Biochemist: The site on this CopC domain-containing protein from Shimia mixes greasy side chains with amides, charges and exposed backbone. How does a minibinder cover the former while satisfying the latter?

The target sequence is: MKFLATILSGALLTAGAAGAQEFNCTFPKQGVNSWIRGQIIVKFDPATQTASVFDSLINQEFGAPIAAKVSTNNDKRLTVRWRLRNVQTRLGFAPSIDYTLSYLKQTGQANANAIAPLVDEPTRSPFSPGQYSAGGSCAPR

The starting binder is: QPLTPEERERLRQQLRALAPGSEEGRRVFDLLFGPSAELFAGHPKDAETFLVYDYGLTPEAARAYVEAWREQQ

Predicted starting complex, target first:
């Protein structure tokens, strides 16, 4: 019977968390009627140099966080990017939408941008280029 | 089996119409929130924010659902 060794191995479940960074990013002027949603959860794993993102559109399309590309990570800034395809919302339909989220670690300030060049948005001005931005903040979870 | 986007949207609409204390409200909440629960474990205010901003619940309904969920953990 070697169950004691297995139990001791189970006590190591917290070892991986020492490097993981999680951020709750909020954009107070956004909501369910926005292409950039009001809350985006970002996880960065420095051991693997990988990131994931989760918001209500990602929940709608995947039901779980998805991988995001890390374009910048240094002492001052984390920037992540992801793409969604064939997204239907109350605003309209986006065949493709590219997101960028940038977070300034020292201030907590965040910016999110989305580019949806072929978005079909019936109430959108014909002069609107399918580009969206939001200011907000991220905090460590 | 993950929910399809269409099923998820239908359940979100039902959740907004149901009372948080009702049996059907709890069942719908568990179906929708279950895949997200680990992400919000230990973060009840983040869960409330998600329910308000992204599910379209009132703050009162979101708080009620989150309180019930925490008691089950």
């Amino acid at each position: 019977m070697k169950f004691l060794a297995t139990i001791l191995s189970g006590a190591l479940l917290t070892a991986g968390a020492a490097g993981a960074q999680e951020f709750n990013c909020t954009f107070p002027k956004q909501g369910v009627n926005s292409w950039i949603r009001g809350q985006i959860i970002v996880k960065f794993d420095p051991a693997t140099q990988t990131a994931s993102v989760f918001d209500s559109l990602i929940n709608q399309e995947f039901g779980a966080p998805i991988a995001a590309k890390v374009s910048t990570n240094n002492d001052k800034r984390l920037t992540v990017r992801w793409r969604l395809r064939n997204v239907q919302t109350r605003l309209g339909f986006a065949p493709s939408i590219d997101y960028t989220l940038s977070y300034l670690k020292q201030t907590g300030q965040a910016n999110a941008n989305a580019i949806a060049p072929l978005v079909d948005e019936p109430t959108r001005s014909p002069f609107s280029p399918g580009q969206y931005s939001a200011g907000g903040s991220c905090a460590p979870r | 089996q993950p929910l399809t986007p269409e099923e998820r949207e239908r359940l979100r609409q039902q959740l907004r119409a149901l009372a948080p204390g009702s049996e059907e409200g709890r069942r719908v909440f568990d179906l929708l929130f279950g895949p997200s629960a680990e992400l919000f474990a230990g973060h009840p205010k983040d869960a409330e924010t998600f329910l308000v901003y992204d599910y379209g619940l009132t703050p009162e309904a979101a708080r009620a659902y989150v309180e019930a969920w925490r008691e089950q953990q």

Structural biologist: It lays a loop over the target's I41 and F54, and its third helix along N24, Q39 and S56. These structures and binding effects, however believable, are computed rather than measured.

Biochemist: What does the binder mutation D46N do?

Structural biologist: It is predicted to be very harmful. In helix 3, D46 forms a salt bridge with the target's R141 and hydrogen-bonds to N24, while its backbone bonds to Q39. The mutant cannot be placed reliably. Asparagine is similar in size but neutral, which points to the charge.

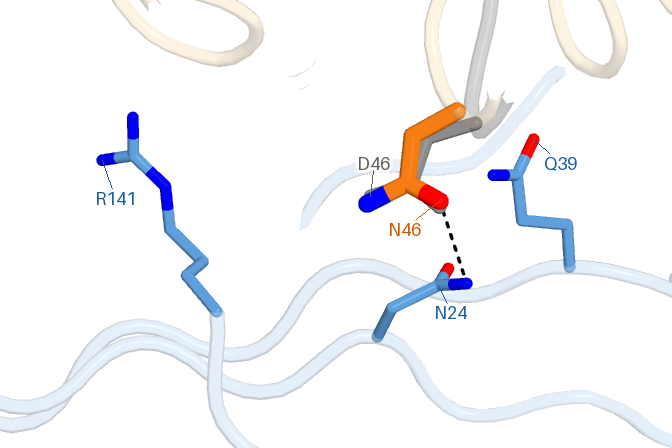
Binder mutation D46N near target N24, Q39 and R141, with the old side chain gray, the new one orange and target residues blue. Here and below, any dashes link polar atoms that lie close in one sampled model; the text follows the consensus of the predictions, so the two can differ.

Biochemist: And D46S?

Structural biologist: Computed binding goes down sharply, again without a trustworthy arrangement. Serine can hydrogen-bond, but it is shorter and also uncharged, consistent with R141 needing an acidic partner.

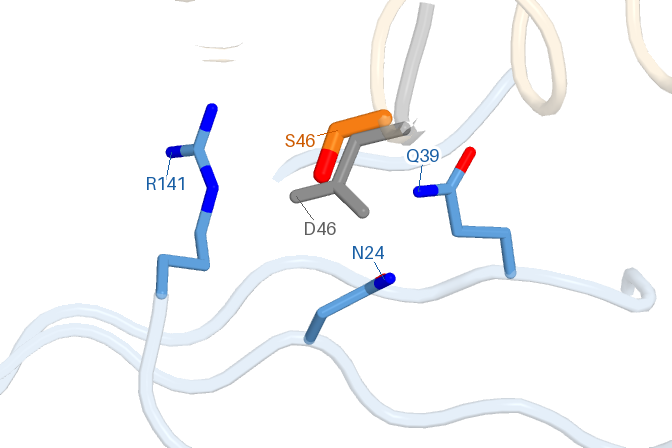
D46S beside target N24, Q39 and R141.

Biochemist: How does F50Y fare, a turn along that helix?

Structural biologist: It is computed to be highly unfavorable. F50 rests against the target's F54 and N59, and its backbone bonds to Q39. The mutant's placement is uncertain, so I can only infer that the added hydroxyl lacks room or a partner.

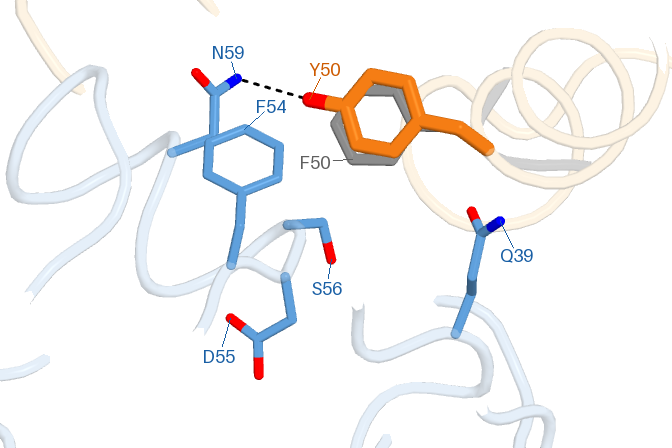
F50Y with target Q39, F54, D55, S56 and N59.

Biochemist: What about P2K together with R8Y?

Structural biologist: Computed binding goes up greatly. Near the binder's N-terminus, P2 has no lasting contact, whereas K2 reaches the target's oppositely charged E61. In helix 1, R8 bonds to the backbone of target N59; Y8 bonds to N59 and the S56 backbone, and leans on Q60. Binder P5, E9 and R12 also gain contacts. I cannot divide the credit, but this mutant becomes the parent sequence.

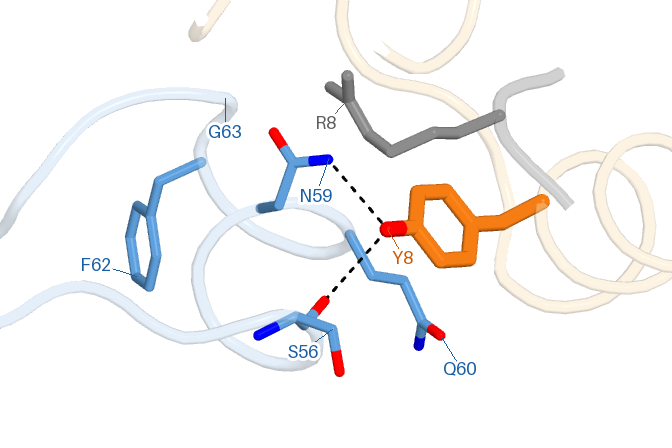
R8Y among target S56, N59, Q60, F62 and G63.

Biochemist: Take E9N with L39M.

Structural biologist: The pair is predicted to be harmful. In helix 1, E9 lies against the target's R90, which neutral N9 only grazes. In the loop, M39 keeps leucine's contacts with target I41 and F54 and adds P65. Weaker attraction to R90 may matter, but either mutation could be responsible.

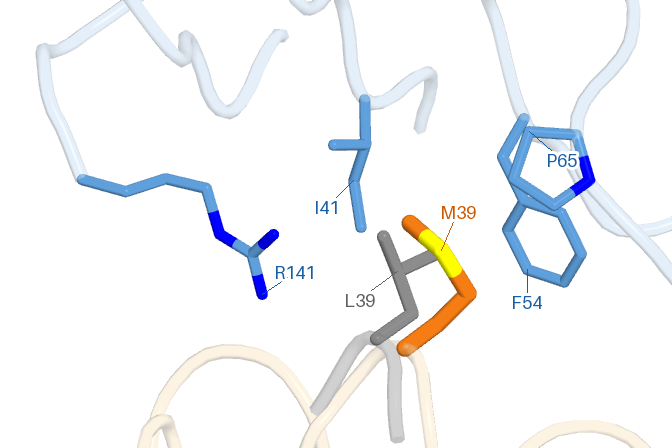
L39M against target I41, F54, P65 and R141.

Biochemist: What happens with H43R?

Structural biologist: Computed binding drops steeply. The loop residue H43 sits against the target's R141. Arginine gains a salt bridge to target E22 but brings its positive charge close to R141, and that repulsion plausibly outweighs the gain.

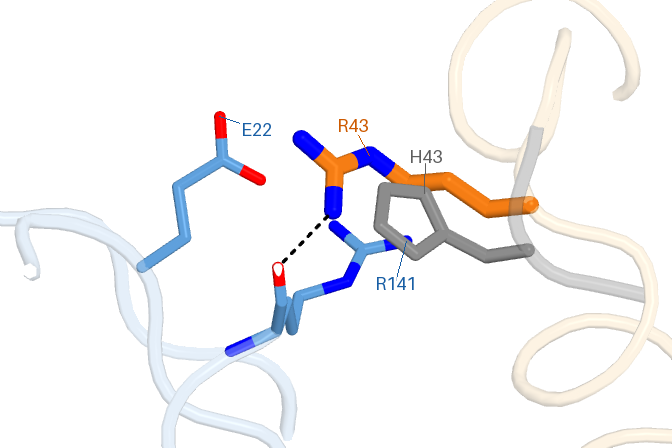
H43R near target E22 and R141.

Biochemist: And Y8Q combined with S36V?

Structural biologist: That is computed to be unfavorable. Q8 loses tyrosine's hydrogen bonds and only brushes target N59 and Q60. Loop position 36 touches target F54 as either serine or valine. The contacts point toward position 8, though the mutations are not separated.

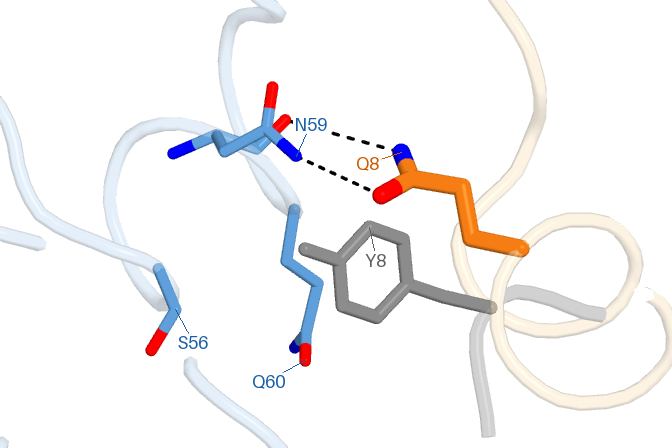
Y8Q alongside target S56, N59 and Q60.

Biochemist: What does F50M give?

Structural biologist: It is predicted to be helpful, and joins the parent sequence. Methionine touches the target's Q39, F54, D55 and S56, just as phenylalanine does in the preceding parent, and keeps the backbone bond. Nearby, binder D54 gains contact with R37, and Y55 with S56. A flexible hydrophobic chain may let the helix settle better than either aromatic ring.

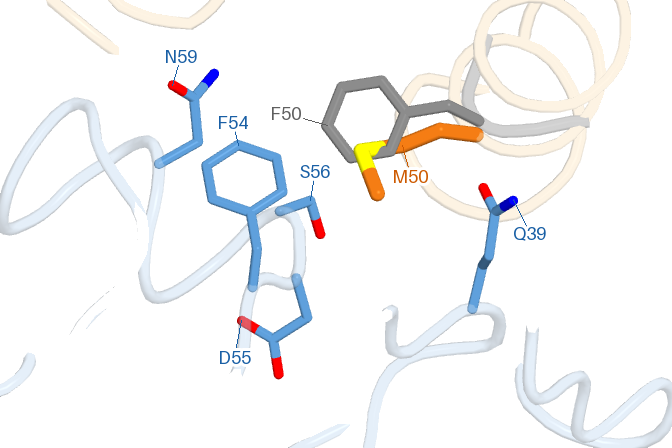
F50M with target Q39, F54, D55, S56 and N59.

Biochemist: How about L39R?

Structural biologist: Computed binding goes down a long way. L39 covers the target's I41, F54 and P65, and its backbone bonds to R141. Arginine touches only A64 and P65 and loses that bond. Its charged tip is presumably ill suited to the greasy patch.

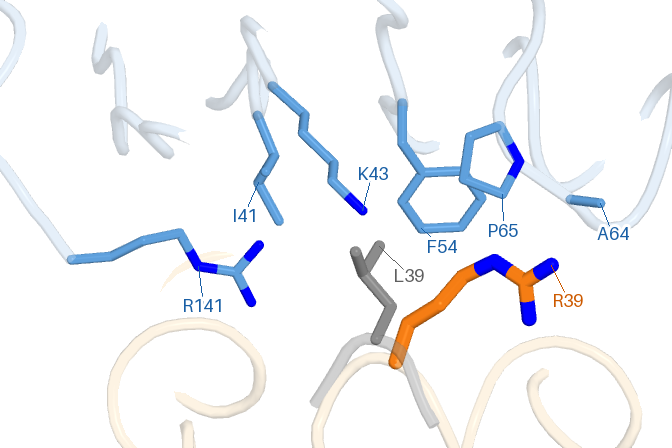
L39R near target I41, K43, F54, A64, P65 and R141.

Biochemist: What if Y8R restores the original arginine?

Structural biologist: The reversal is predicted to be harmful. In this parent, Y8 simply lies against target Q60. R8 keeps that contact and bonds to the backbone of N59 and Q60, but binder K2 loses its salt bridge with E61. So tyrosine contributes in its own right, perhaps by positioning this end of the binder.

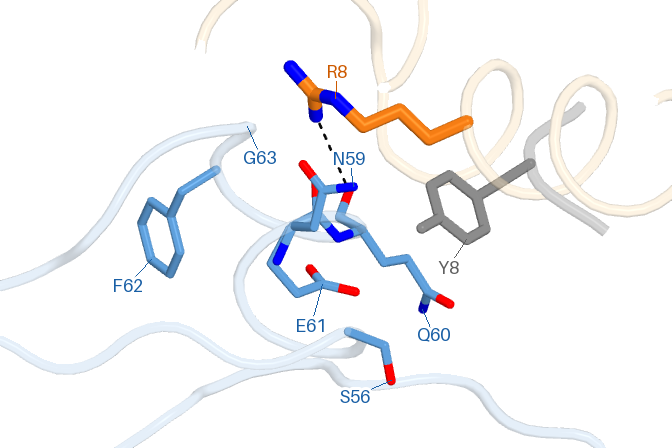
Y8R with target S56, N59, Q60, E61, F62 and G63.

Biochemist: And H43K plus D54Y?

Structural biologist: Together they are computed to be strongly unfavorable, with no dependable placement. Lysine could bring a positive charge near target R141, as arginine does. In helix 3, binder D54 touches R37 and S56 and bonds to the backbone of G38 and Q39, a role that bulky tyrosine may not fill. Either could explain the loss.

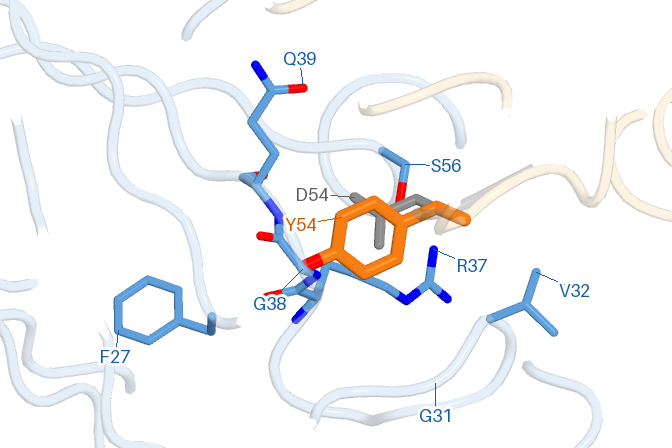
D54Y, with the mutant overlaid on the parent's pose, near target F27, G31, V32, R37, G38, Q39 and S56.

Biochemist: What does Q1R do?

Structural biologist: It is predicted to be harmless, with no real gain, so the parent sequence stays. The terminal Q1 just skims target F62 and G63, and arginine finds no stable partner.

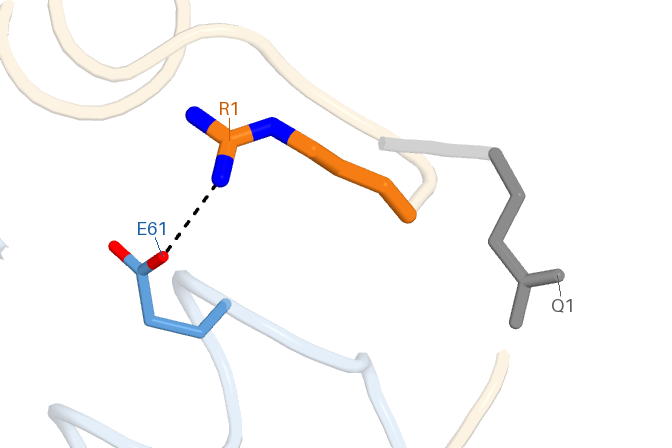
Q1R near target E61, with the parent overlaid on the mutant's pose.

Biochemist: And L39I?

Structural biologist: Computed binding is essentially unchanged, and leucine stays. Isoleucine covers the same target residues, I41, F54 and P65, and keeps the backbone bond to R141. The patch seems to accept either branched hydrocarbon.

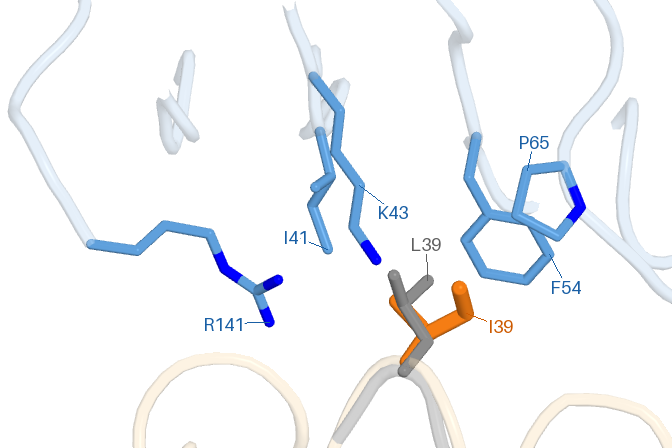
L39I against target I41, K43, F54, P65 and R141.

Biochemist: What about Y8L with T49H?

Structural biologist: The combination is predicted to be very harmful. L8 still touches target Q60. In helix 3, H49 keeps threonine's contact with Q39, reaches T26 and hydrogen-bonds to N24, but binder M50 loses its side-chain contact with Q39. Histidine may shift the helix, or the tyrosine ring may be missed; the contacts don't settle it.

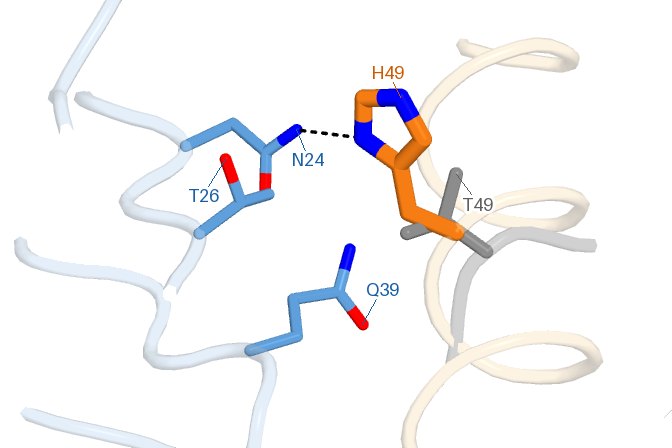
T49H beside target N24, T26 and Q39.

Biochemist: How does R12K fare?

Structural biologist: It is computed to be neutral, and is not kept. R12, in helix 1, rests against target V32, while lysine makes only glancing contact with V32 and N33. That close fit appears dispensable.

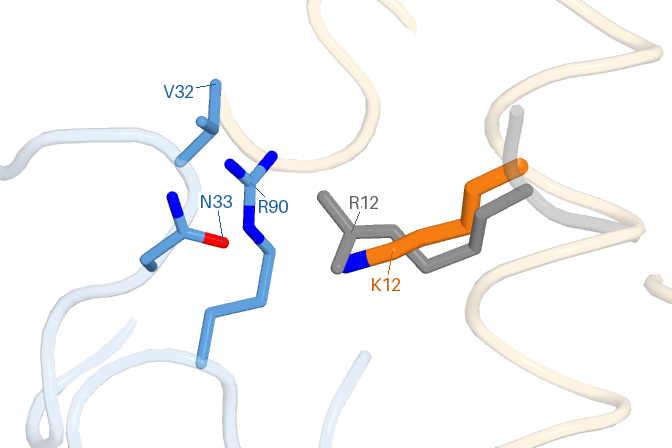
R12K near target V32, N33 and R90.

Biochemist: And R12L?

Structural biologist: Computed binding goes down. Leucine keeps no consistent target contact, and binder L39 loses touch with I41. Since lysine is tolerated, a long, charged side chain may suit this edge better than a shorter greasy one.

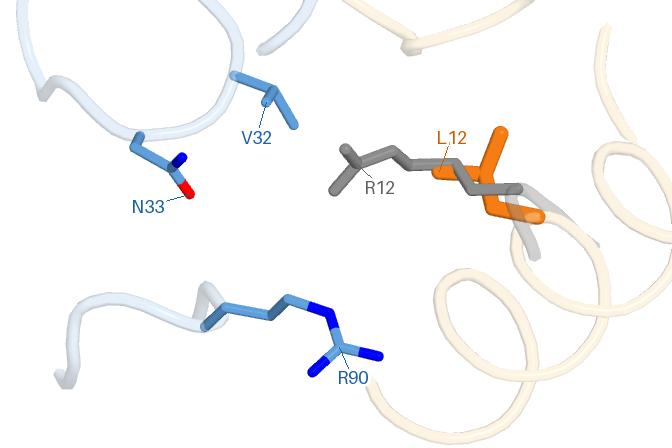
R12L near target V32, N33 and R90.

Biochemist: What about E9D with F40T?

Structural biologist: That mutant is computed to be highly unfavorable. D9 keeps the charge and the contact with target R90. In the loop, F40 covers target I41 and F54, whereas little T40 scarcely reaches I41 and R141. Lost hydrophobic cover is the likelier cause, though neither mutation is isolated.

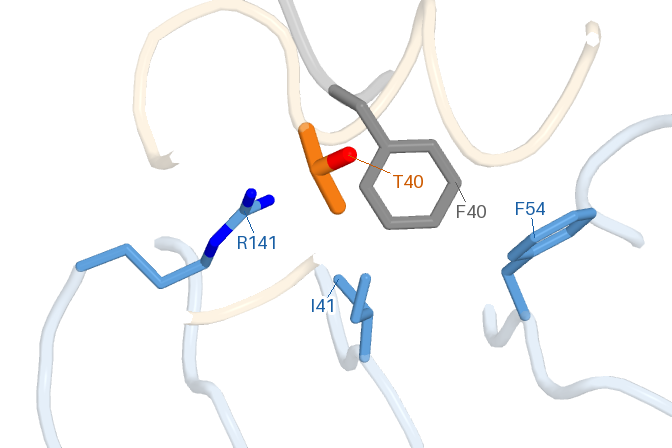
F40T with target I41, F54 and R141.

Biochemist: Which design comes out best overall?

Structural biologist: The one carrying P2K, R8Y and F50M. Its modelled interface is confident, and its predicted binding is far better than that of the starting binder.

Its sequence is: QKLTPEEYERLRQQLRALAPGSEEGRRVFDLLFGPSAELFAGHPKDAETMLVYDYGLTPEAARAYVEAWREQQ

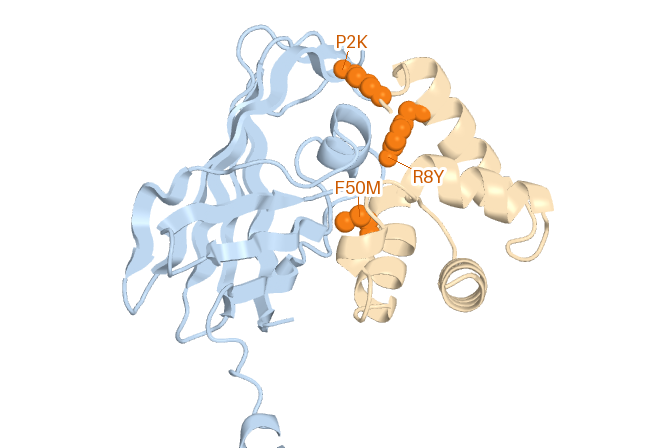
The final complex, with the target pale blue, the binder pale orange and side chains that differ from the start as orange spheres.

Biochemist: So what does this target want from a binder?

Structural biologist: The predictions favor a hydrophobic center with well-matched polar edges. Binder position 39 takes leucine or isoleucine over the target's I41 and F54, and methionine is preferred at 50. Aspartate at 46 pairs with R141 and N24, tyrosine at 8 lies against Q60, and position 12 suits arginine or lysine. F40, D54 and K2 also look worth keeping, although their evidence comes from paired mutations.

The things to avoid are a neutral residue at 46, tyrosine at 50, a charge on the greasy patch, and a positive side chain at 43 beside the target's R141. An extra hydrogen bond or salt bridge does not by itself raise predicted binding.